Engineer: What surface does the binder cover on this target, a DUF2190 family protein from Vibrionaceae? Here are the sequences.

Target: MATIKAPSMHDRIYVGAHGNVSMALTQASLKAAAIGDVVEMVELPIGLSLTGFRVHTDGLGASVKIDIKSGDDVLAADVDVSSKTDEALVVPPTYNDEKRVLKVEIKGGEATGTLQVNPEYRVIGY

Starting binder: SHEFERLFERVMNAPEHEFEQALQELIDYLRRLEAAGEEGVSLYVFNYETMLQFYRAEAPYDPGVYDYVKEQARKQGEMYLENQ

A model of the two together, with the target as the first chain:
């Protein structure tokens, strides 16, 4: 098992004062990521309520599935990304009482290709 | 393509007061590609439309929004060009 840090882990996502729905873009390029590998997509600050995300892949390989997590919380499990994926997923609002990492666990098969998991969120404050 | 690259460069290089229109023009181009059936364009249309909607809603109230949206537009455009 390895941890892969996406370039978007270095981004500061938008933190506004209005409570409006906001978004961030993420990007990881995977090269033969192994089953059980964890891809850290973006850091989600304290005070954020995550309401969903958009998953985009070009197809990561035969049998490949992903679990999408915020910290230790699994927000979506067994998302099929074996073929081209462009899917919006709505989750029950998940409030961050501490900083968390939006991350992906590789399952089912070895993953190669472009992966985005773009959070939709509201900053409601701490 | 050359047309995307030209429109993208305008988004990145135009004066701030032209940013919204530059972004709209890039979106309009991508919508035409989508309507013509070009594969793989729908994500970029969605992402850029989301950026523009966010910019319109928040930029009047927060001067940092321009810099944030411009950076997101840059990352998205570079991804588009890499996947050609």

Analyst: It covers a face of strands, including target Met23, Arg54, His56, Gln116 and Asn118, and loops carrying Tyr14, Val21, Leu25 and Lys84. All structures here are computer models, and the binding effects are predicted from them rather than measured.

Engineer: Each trial mutates the reference, our best binder so far. The first is N47Q, in helix 3. What does Asn47 touch?

Analyst: That is unclear, because the starting binder cannot be placed reliably. The mutation is expected to help greatly and becomes the reference. Gln47 lies against target Leu25 and Gln116 and hydrogen-bonds to Asn118 and the Thr26 backbone. The extra methylene probably brings the amide within reach of both partners.

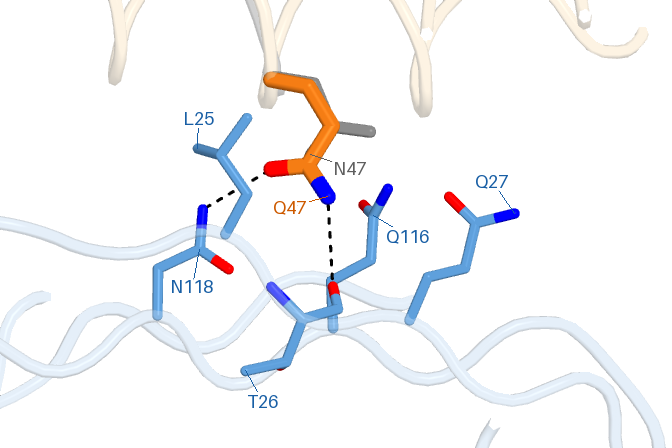
N47Q near target Leu25, Thr26, Gln116 and Asn118, with the old binder overlaid on the new pose, the old side chain gray, the new one orange and target residues blue. Here and below, any dashes link polar atoms that lie close in one sampled model; a bond that most other predictions lack is treated as absent in the text.

Engineer: What about L43P, near the start of helix 3?

Analyst: Leu43 touches target Thr114, and its backbone hydrogen-bonds to Gln116. The variant is predicted to bind better, so it is carried forward. Pro43 keeps both contacts and adds target His56, while binder Ser42 switches its hydrogen bond from target Asp58 to Lys84. Proline often suits a helix's first turn and may steady this end.

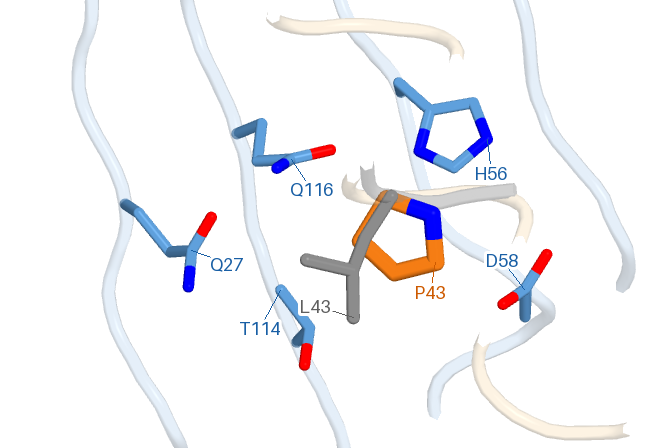
L43P beside target His56, Thr114 and Gln116.

Engineer: And F54M, further along that helix?

Analyst: Phe54 rests on target Tyr14, Ser22 and Met23. Predicted binding is about the same, and the reference stays. Met54 loses Ser22 but holds the others, so a flexible nonpolar chain seems able to replace the ring.

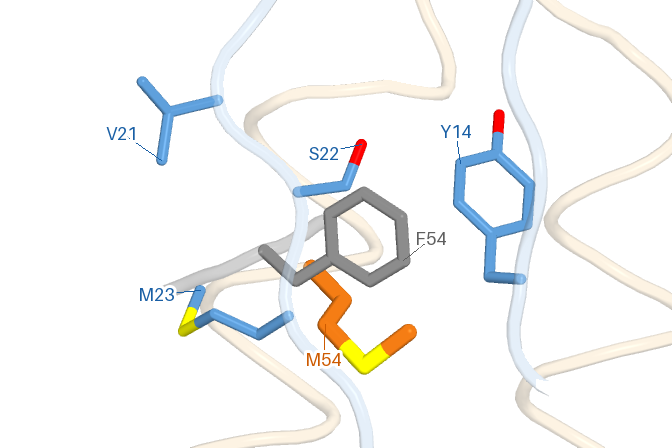
F54M with target Tyr14, Ser22 and Met23.

Engineer: What does E58I do?

Analyst: Binder Glu58 contacts target Asn20 and Val21 and hydrogen-bonds to the Val21 backbone. The mutation is expected to make little difference and is not kept. Ile58 gives up the bond and sits against target Tyr14 and Asn20, perhaps an even trade of polar for nonpolar contact.

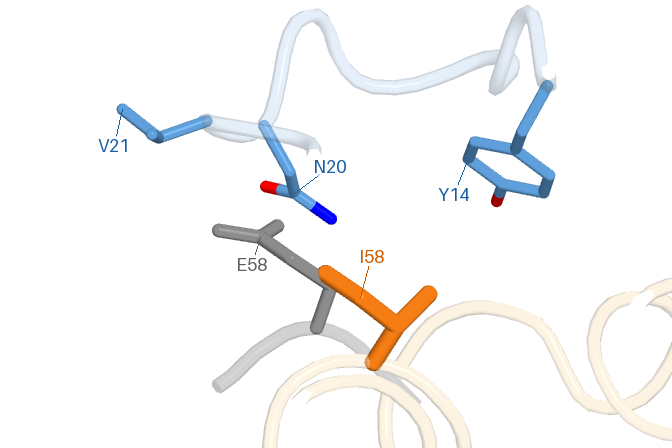
E58I near target Tyr14, Asn20 and Val21.

Engineer: Next is S42D, at the start of helix 3.

Analyst: Ser42 hydrogen-bonds to target Lys84. This mutation is expected to hurt, so serine stays. Binder Asp42 forms a salt bridge with Lys84 but also presses against target Asp58. Repulsion between the acids may outweigh the bridge, and binder Pro43 loses target His56 as well.

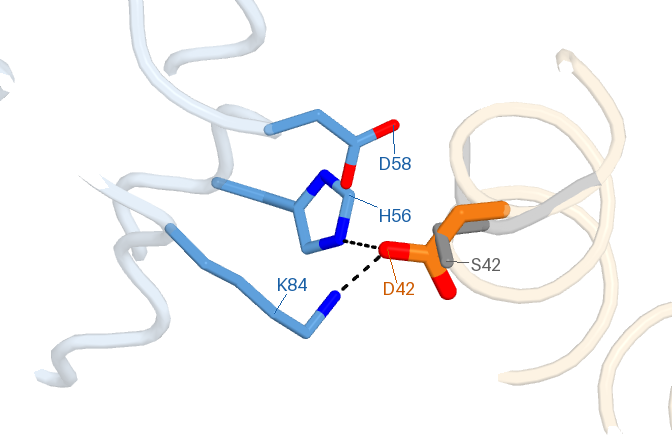
S42D with target Asp58 and Lys84.

Engineer: How does Q76H fare, in helix 4?

Analyst: Gln76 only grazes target Gln27. Predicted binding is essentially unchanged, as is the reference. His76 brushes target Leu25 and Gln27, probably too lightly to matter.

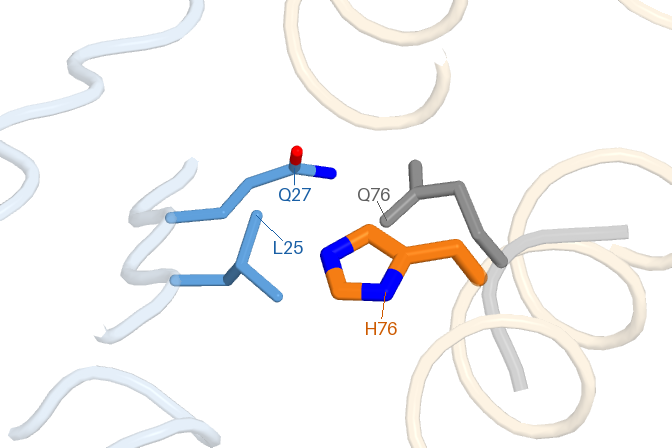
Q76H near target Leu25 and Gln27.

Engineer: Back in helix 3, what about F46E?

Analyst: Phe46 lies across target Arg54, His56, Gln116 and Asn118. The variant is predicted to bind far worse and is dropped. It has no dependable placement, so its contacts are unknown. Despite the nearby arginine, a carboxylate probably cannot replace a broad ring covering these side chains, and burying charge is costly.

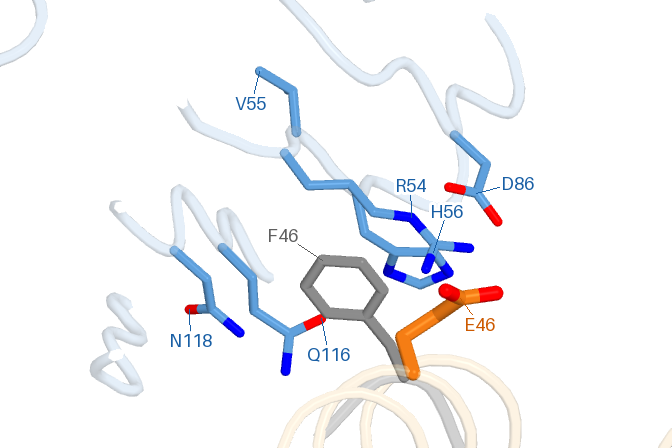
F46E overlaid on the earlier design's pose, with target Arg54, His56, Gln116 and Asn118.

Engineer: And F46Y at the same position?

Analyst: It starts from the same phenylalanine contacts. It is expected to hurt badly, so Phe46 remains. Tyr46 keeps target Arg54 and His56 but loses Gln116 and Asn118, and binder Thr50 loses its hydrogen bond to Asn118. The hydroxyl may force the ring out of its seat.

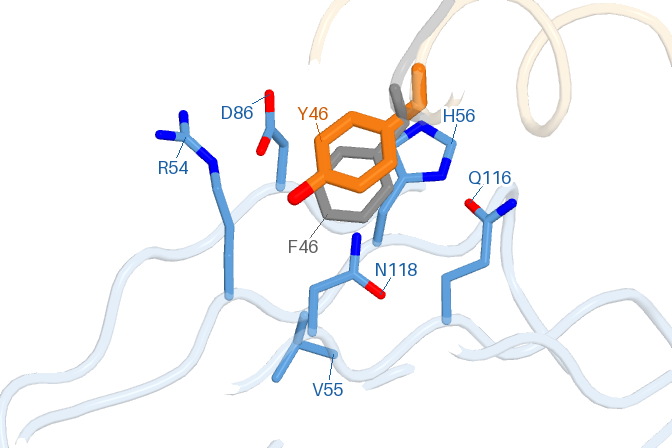
F46Y among target Arg54, His56, Gln116 and Asn118.

Engineer: What happens with E58S?

Analyst: The reference still has Glu58 against target Asn20 and Val21, bonded to the latter's backbone. The variant is predicted to bind better and becomes the reference. Ser58 keeps that hydrogen bond, which isoleucine loses, with a much smaller side chain. That may let the helix settle: binder Phe46 now reaches target Val55, and binder Glu49 forms a salt bridge with target Arg54, though close to the acidic Asp86.

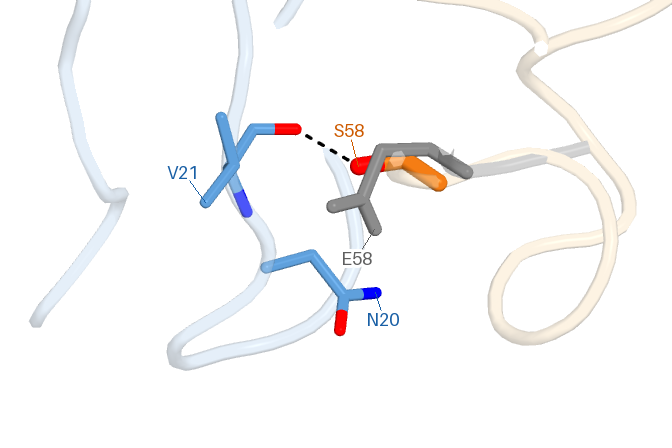
E58S beside target Asn20 and Val21.

Engineer: What does F54M do on this reference?

Analyst: Phe54 still touches target Tyr14, Ser22 and Met23. The mutation is expected to be neutral and is not adopted. Met54 retains all these contacts, again suggesting that this patch does not require an aromatic ring.

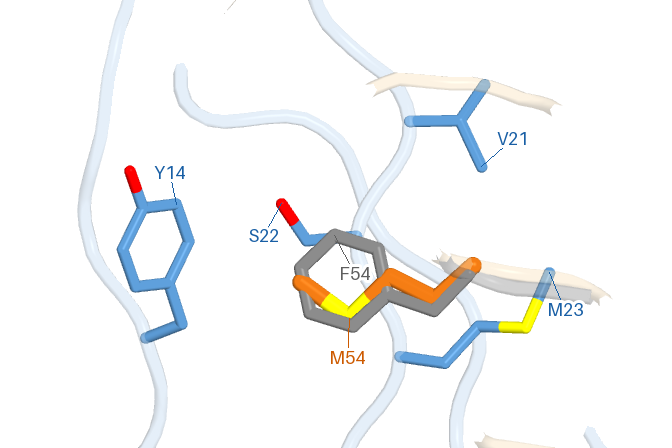
F54M in the Ser58 binder, with target Tyr14, Ser22 and Met23.

Engineer: And F46Y, with Ser58 in place?

Analyst: Phe46 now covers target Arg54, Val55, His56, Gln116 and Asn118. The variant is predicted to bind worse, though by less than before, and is set aside. Tyr46 hydrogen-bonds to the Arg54 backbone but loses Val55, and binder Glu49 loses its salt bridge. Accommodating the hydroxyl apparently costs more than the new bond returns.

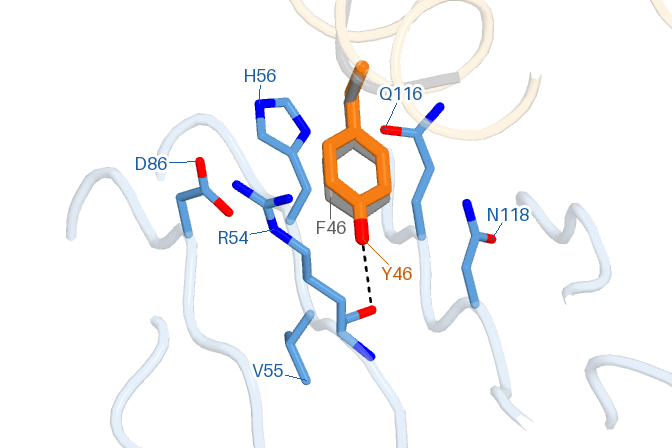
F46Y in the Ser58 binder, with target Arg54, Val55, His56, Gln116 and Asn118.

Engineer: What about Q47L?

Analyst: Gln47 touches target Leu25 and Gln116 and hydrogen-bonds to Asn118 and the Thr26 backbone. The mutation is expected to hurt greatly, so glutamine stays. Leu47 still touches Leu25 and Gln116 but can make neither bond. Together with the asparagine result, this suggests the site needs both polarity and reach.

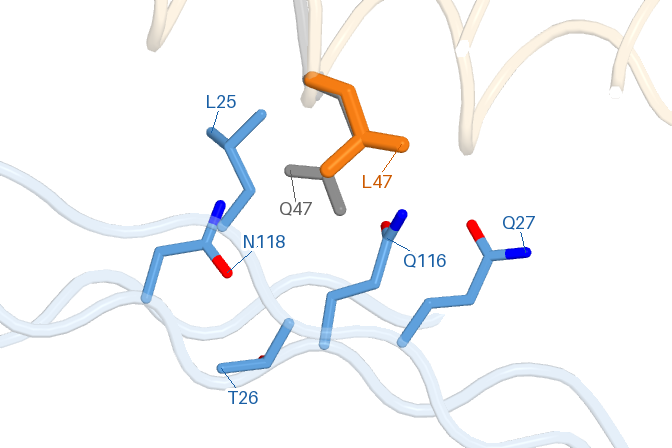
Q47L with target Leu25, Thr26, Gln116 and Asn118.

Engineer: E49R reverses a charge on helix 3. What follows?

Analyst: Glu49 pairs with target Arg54 while sitting near Asp86. Predicted binding hardly moves, and the reference holds. Arg49 pairs with Asp86 while sitting near Arg54. Either charge meets both attraction and repulsion, which probably explains the tie.

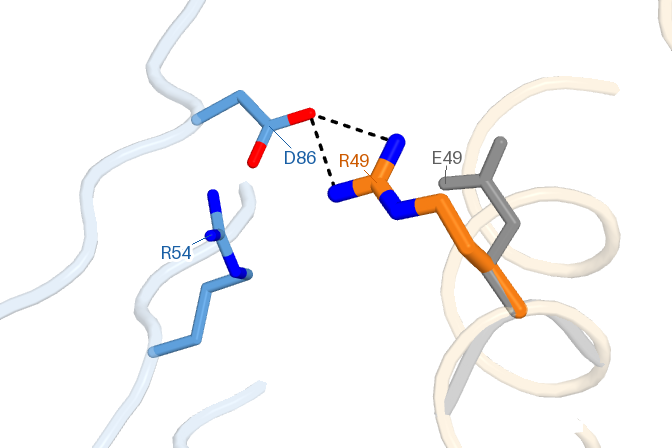
E49R near target Arg54 and Asp86.

Engineer: How about F54Y?

Analyst: The starting point is Phe54 against target Tyr14, Ser22 and Met23. This variant is predicted to bind worse and is not kept. Tyr54 touches and hydrogen-bonds to Ser22 but loses Tyr14 and Met23, while binder Phe46 loses target Val55 and Asn118. Satisfying the hydroxyl may draw the ring off its nonpolar neighbours.

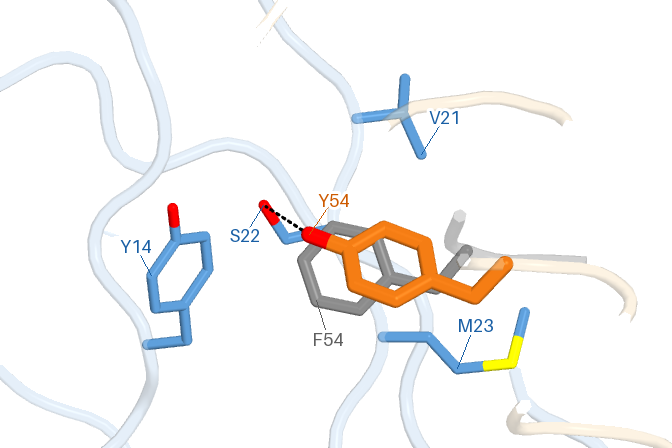
F54Y with target Tyr14, Ser22 and Met23.

Engineer: In helix 4, what does Y68R do?

Analyst: Tyr68 leans on target Tyr14. The mutation is expected to hurt, so tyrosine stays. Arg68 touches Tyr14 too, so the local contacts do not explain the result. Elsewhere, binder Glu34 loses its salt bridge to target Lys84 and binder Pro43 loses target His56, hinting at a wider shift.

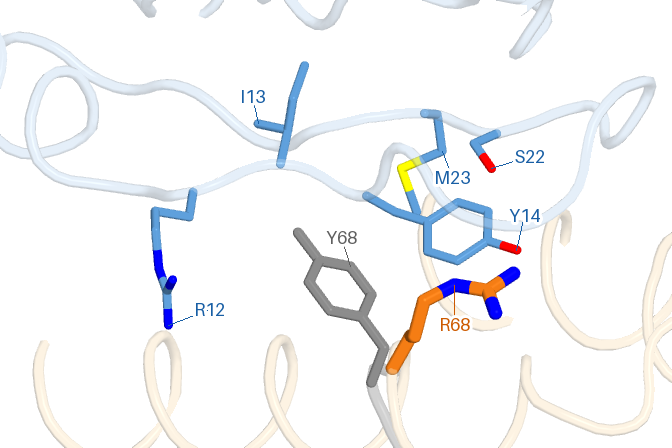
Y68R near target Ile13 and Tyr14.

Engineer: And V65Y, a turn earlier?

Analyst: Val65 also touches target Tyr14. The variant is predicted to bind much worse and is discarded. Tyr65 keeps that contact, adds a backbone hydrogen bond to Tyr14 and reaches target Ser22. However, binder Phe46 loses target Val55 and binder Glu49 loses target Arg54. The bulky ring may pry helix 3 out of position.

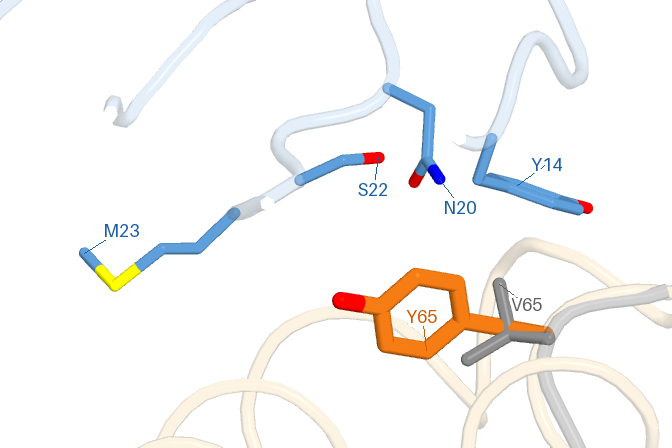
V65Y with target Tyr14 and Ser22.

Engineer: What about its neighbour, G64S?

Analyst: Gly64 only skims target Tyr14. The expected effect is negligible, and the reference stays. Ser64 makes the same faint contact, so there seems to be room for a small side chain but little for it to do.

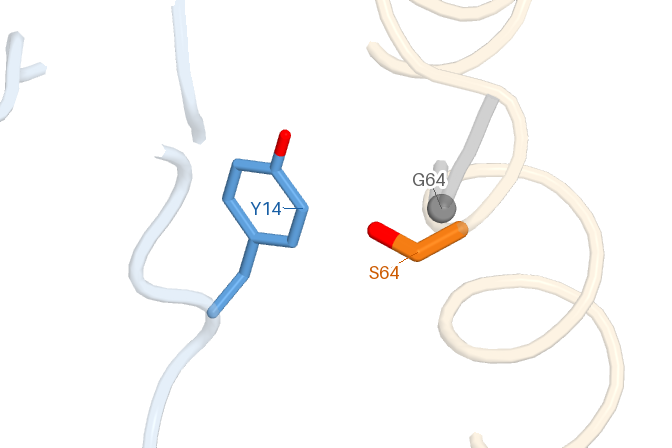
G64S beside target Tyr14.

Engineer: What does F54L do?

Analyst: It replaces the ring lying on target Tyr14, Ser22 and Met23. It is expected to hurt and is left out. Leu54 touches the same residues, but binder Glu34 and Glu49 lose their salt bridges and binder Phe46 loses target Val55. Since methionine is tolerated, shape may be the issue: short, branched leucine could fit this patch less well.

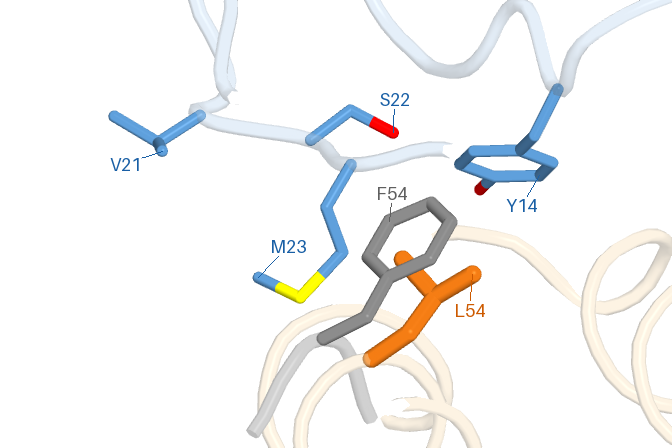
F54L with target Tyr14, Ser22 and Met23.

Engineer: Which design comes out best overall?

Analyst: The one carrying N47Q+L43P+E58S. It is predicted to bind far better than the start, and its interface is modelled with confidence.

Final binder: SHEFERLFERVMNAPEHEFEQALQELIDYLRRLEAAGEEGVSPYVFQYETMLQFYRASAPYDPGVYDYVKEQARKQGEMYLENQ

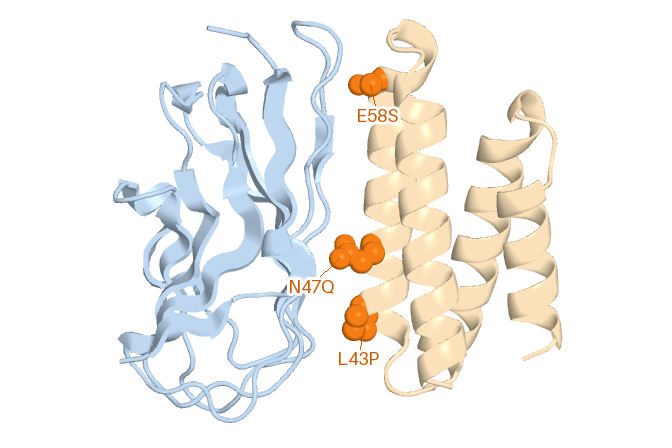
The final complex, with the target pale blue, the binder pale orange and the side chains that differ from the start as orange spheres.

Engineer: So what does this target want from a binder?

Analyst: The predictions favor helix 3 lying across the strands, anchored by binder Phe46 and Gln47. Position 46 wants phenylalanine's plain ring over target Arg54, Val55, His56, Gln116 and Asn118. Position 47 wants an amide long enough to reach target Asn118 and the Thr26 backbone. Binder Thr50 also bonds to Asn118, though no trial mutates it.

Toward the ends of that helix, they favor neutral serine at 42, proline at 43 and a small hydrogen-bonding serine at 58, facing the target's Val21 backbone. Position 54 takes phenylalanine or methionine against target Tyr14 and Met23. In helix 4, compact Val65 and aromatic Tyr68 are preferred beside target Tyr14. Positions 49, 64 and 76 tolerate the substitutions tried.

The predictions argue against an acid at 42 or 46, tyrosine at 46, 54 or 65, leucine at 47 or 54, and arginine at 68. Several of these gain a hydrogen bond or salt bridge yet are predicted to bind worse, so judge each new contact against what the rest of the interface loses.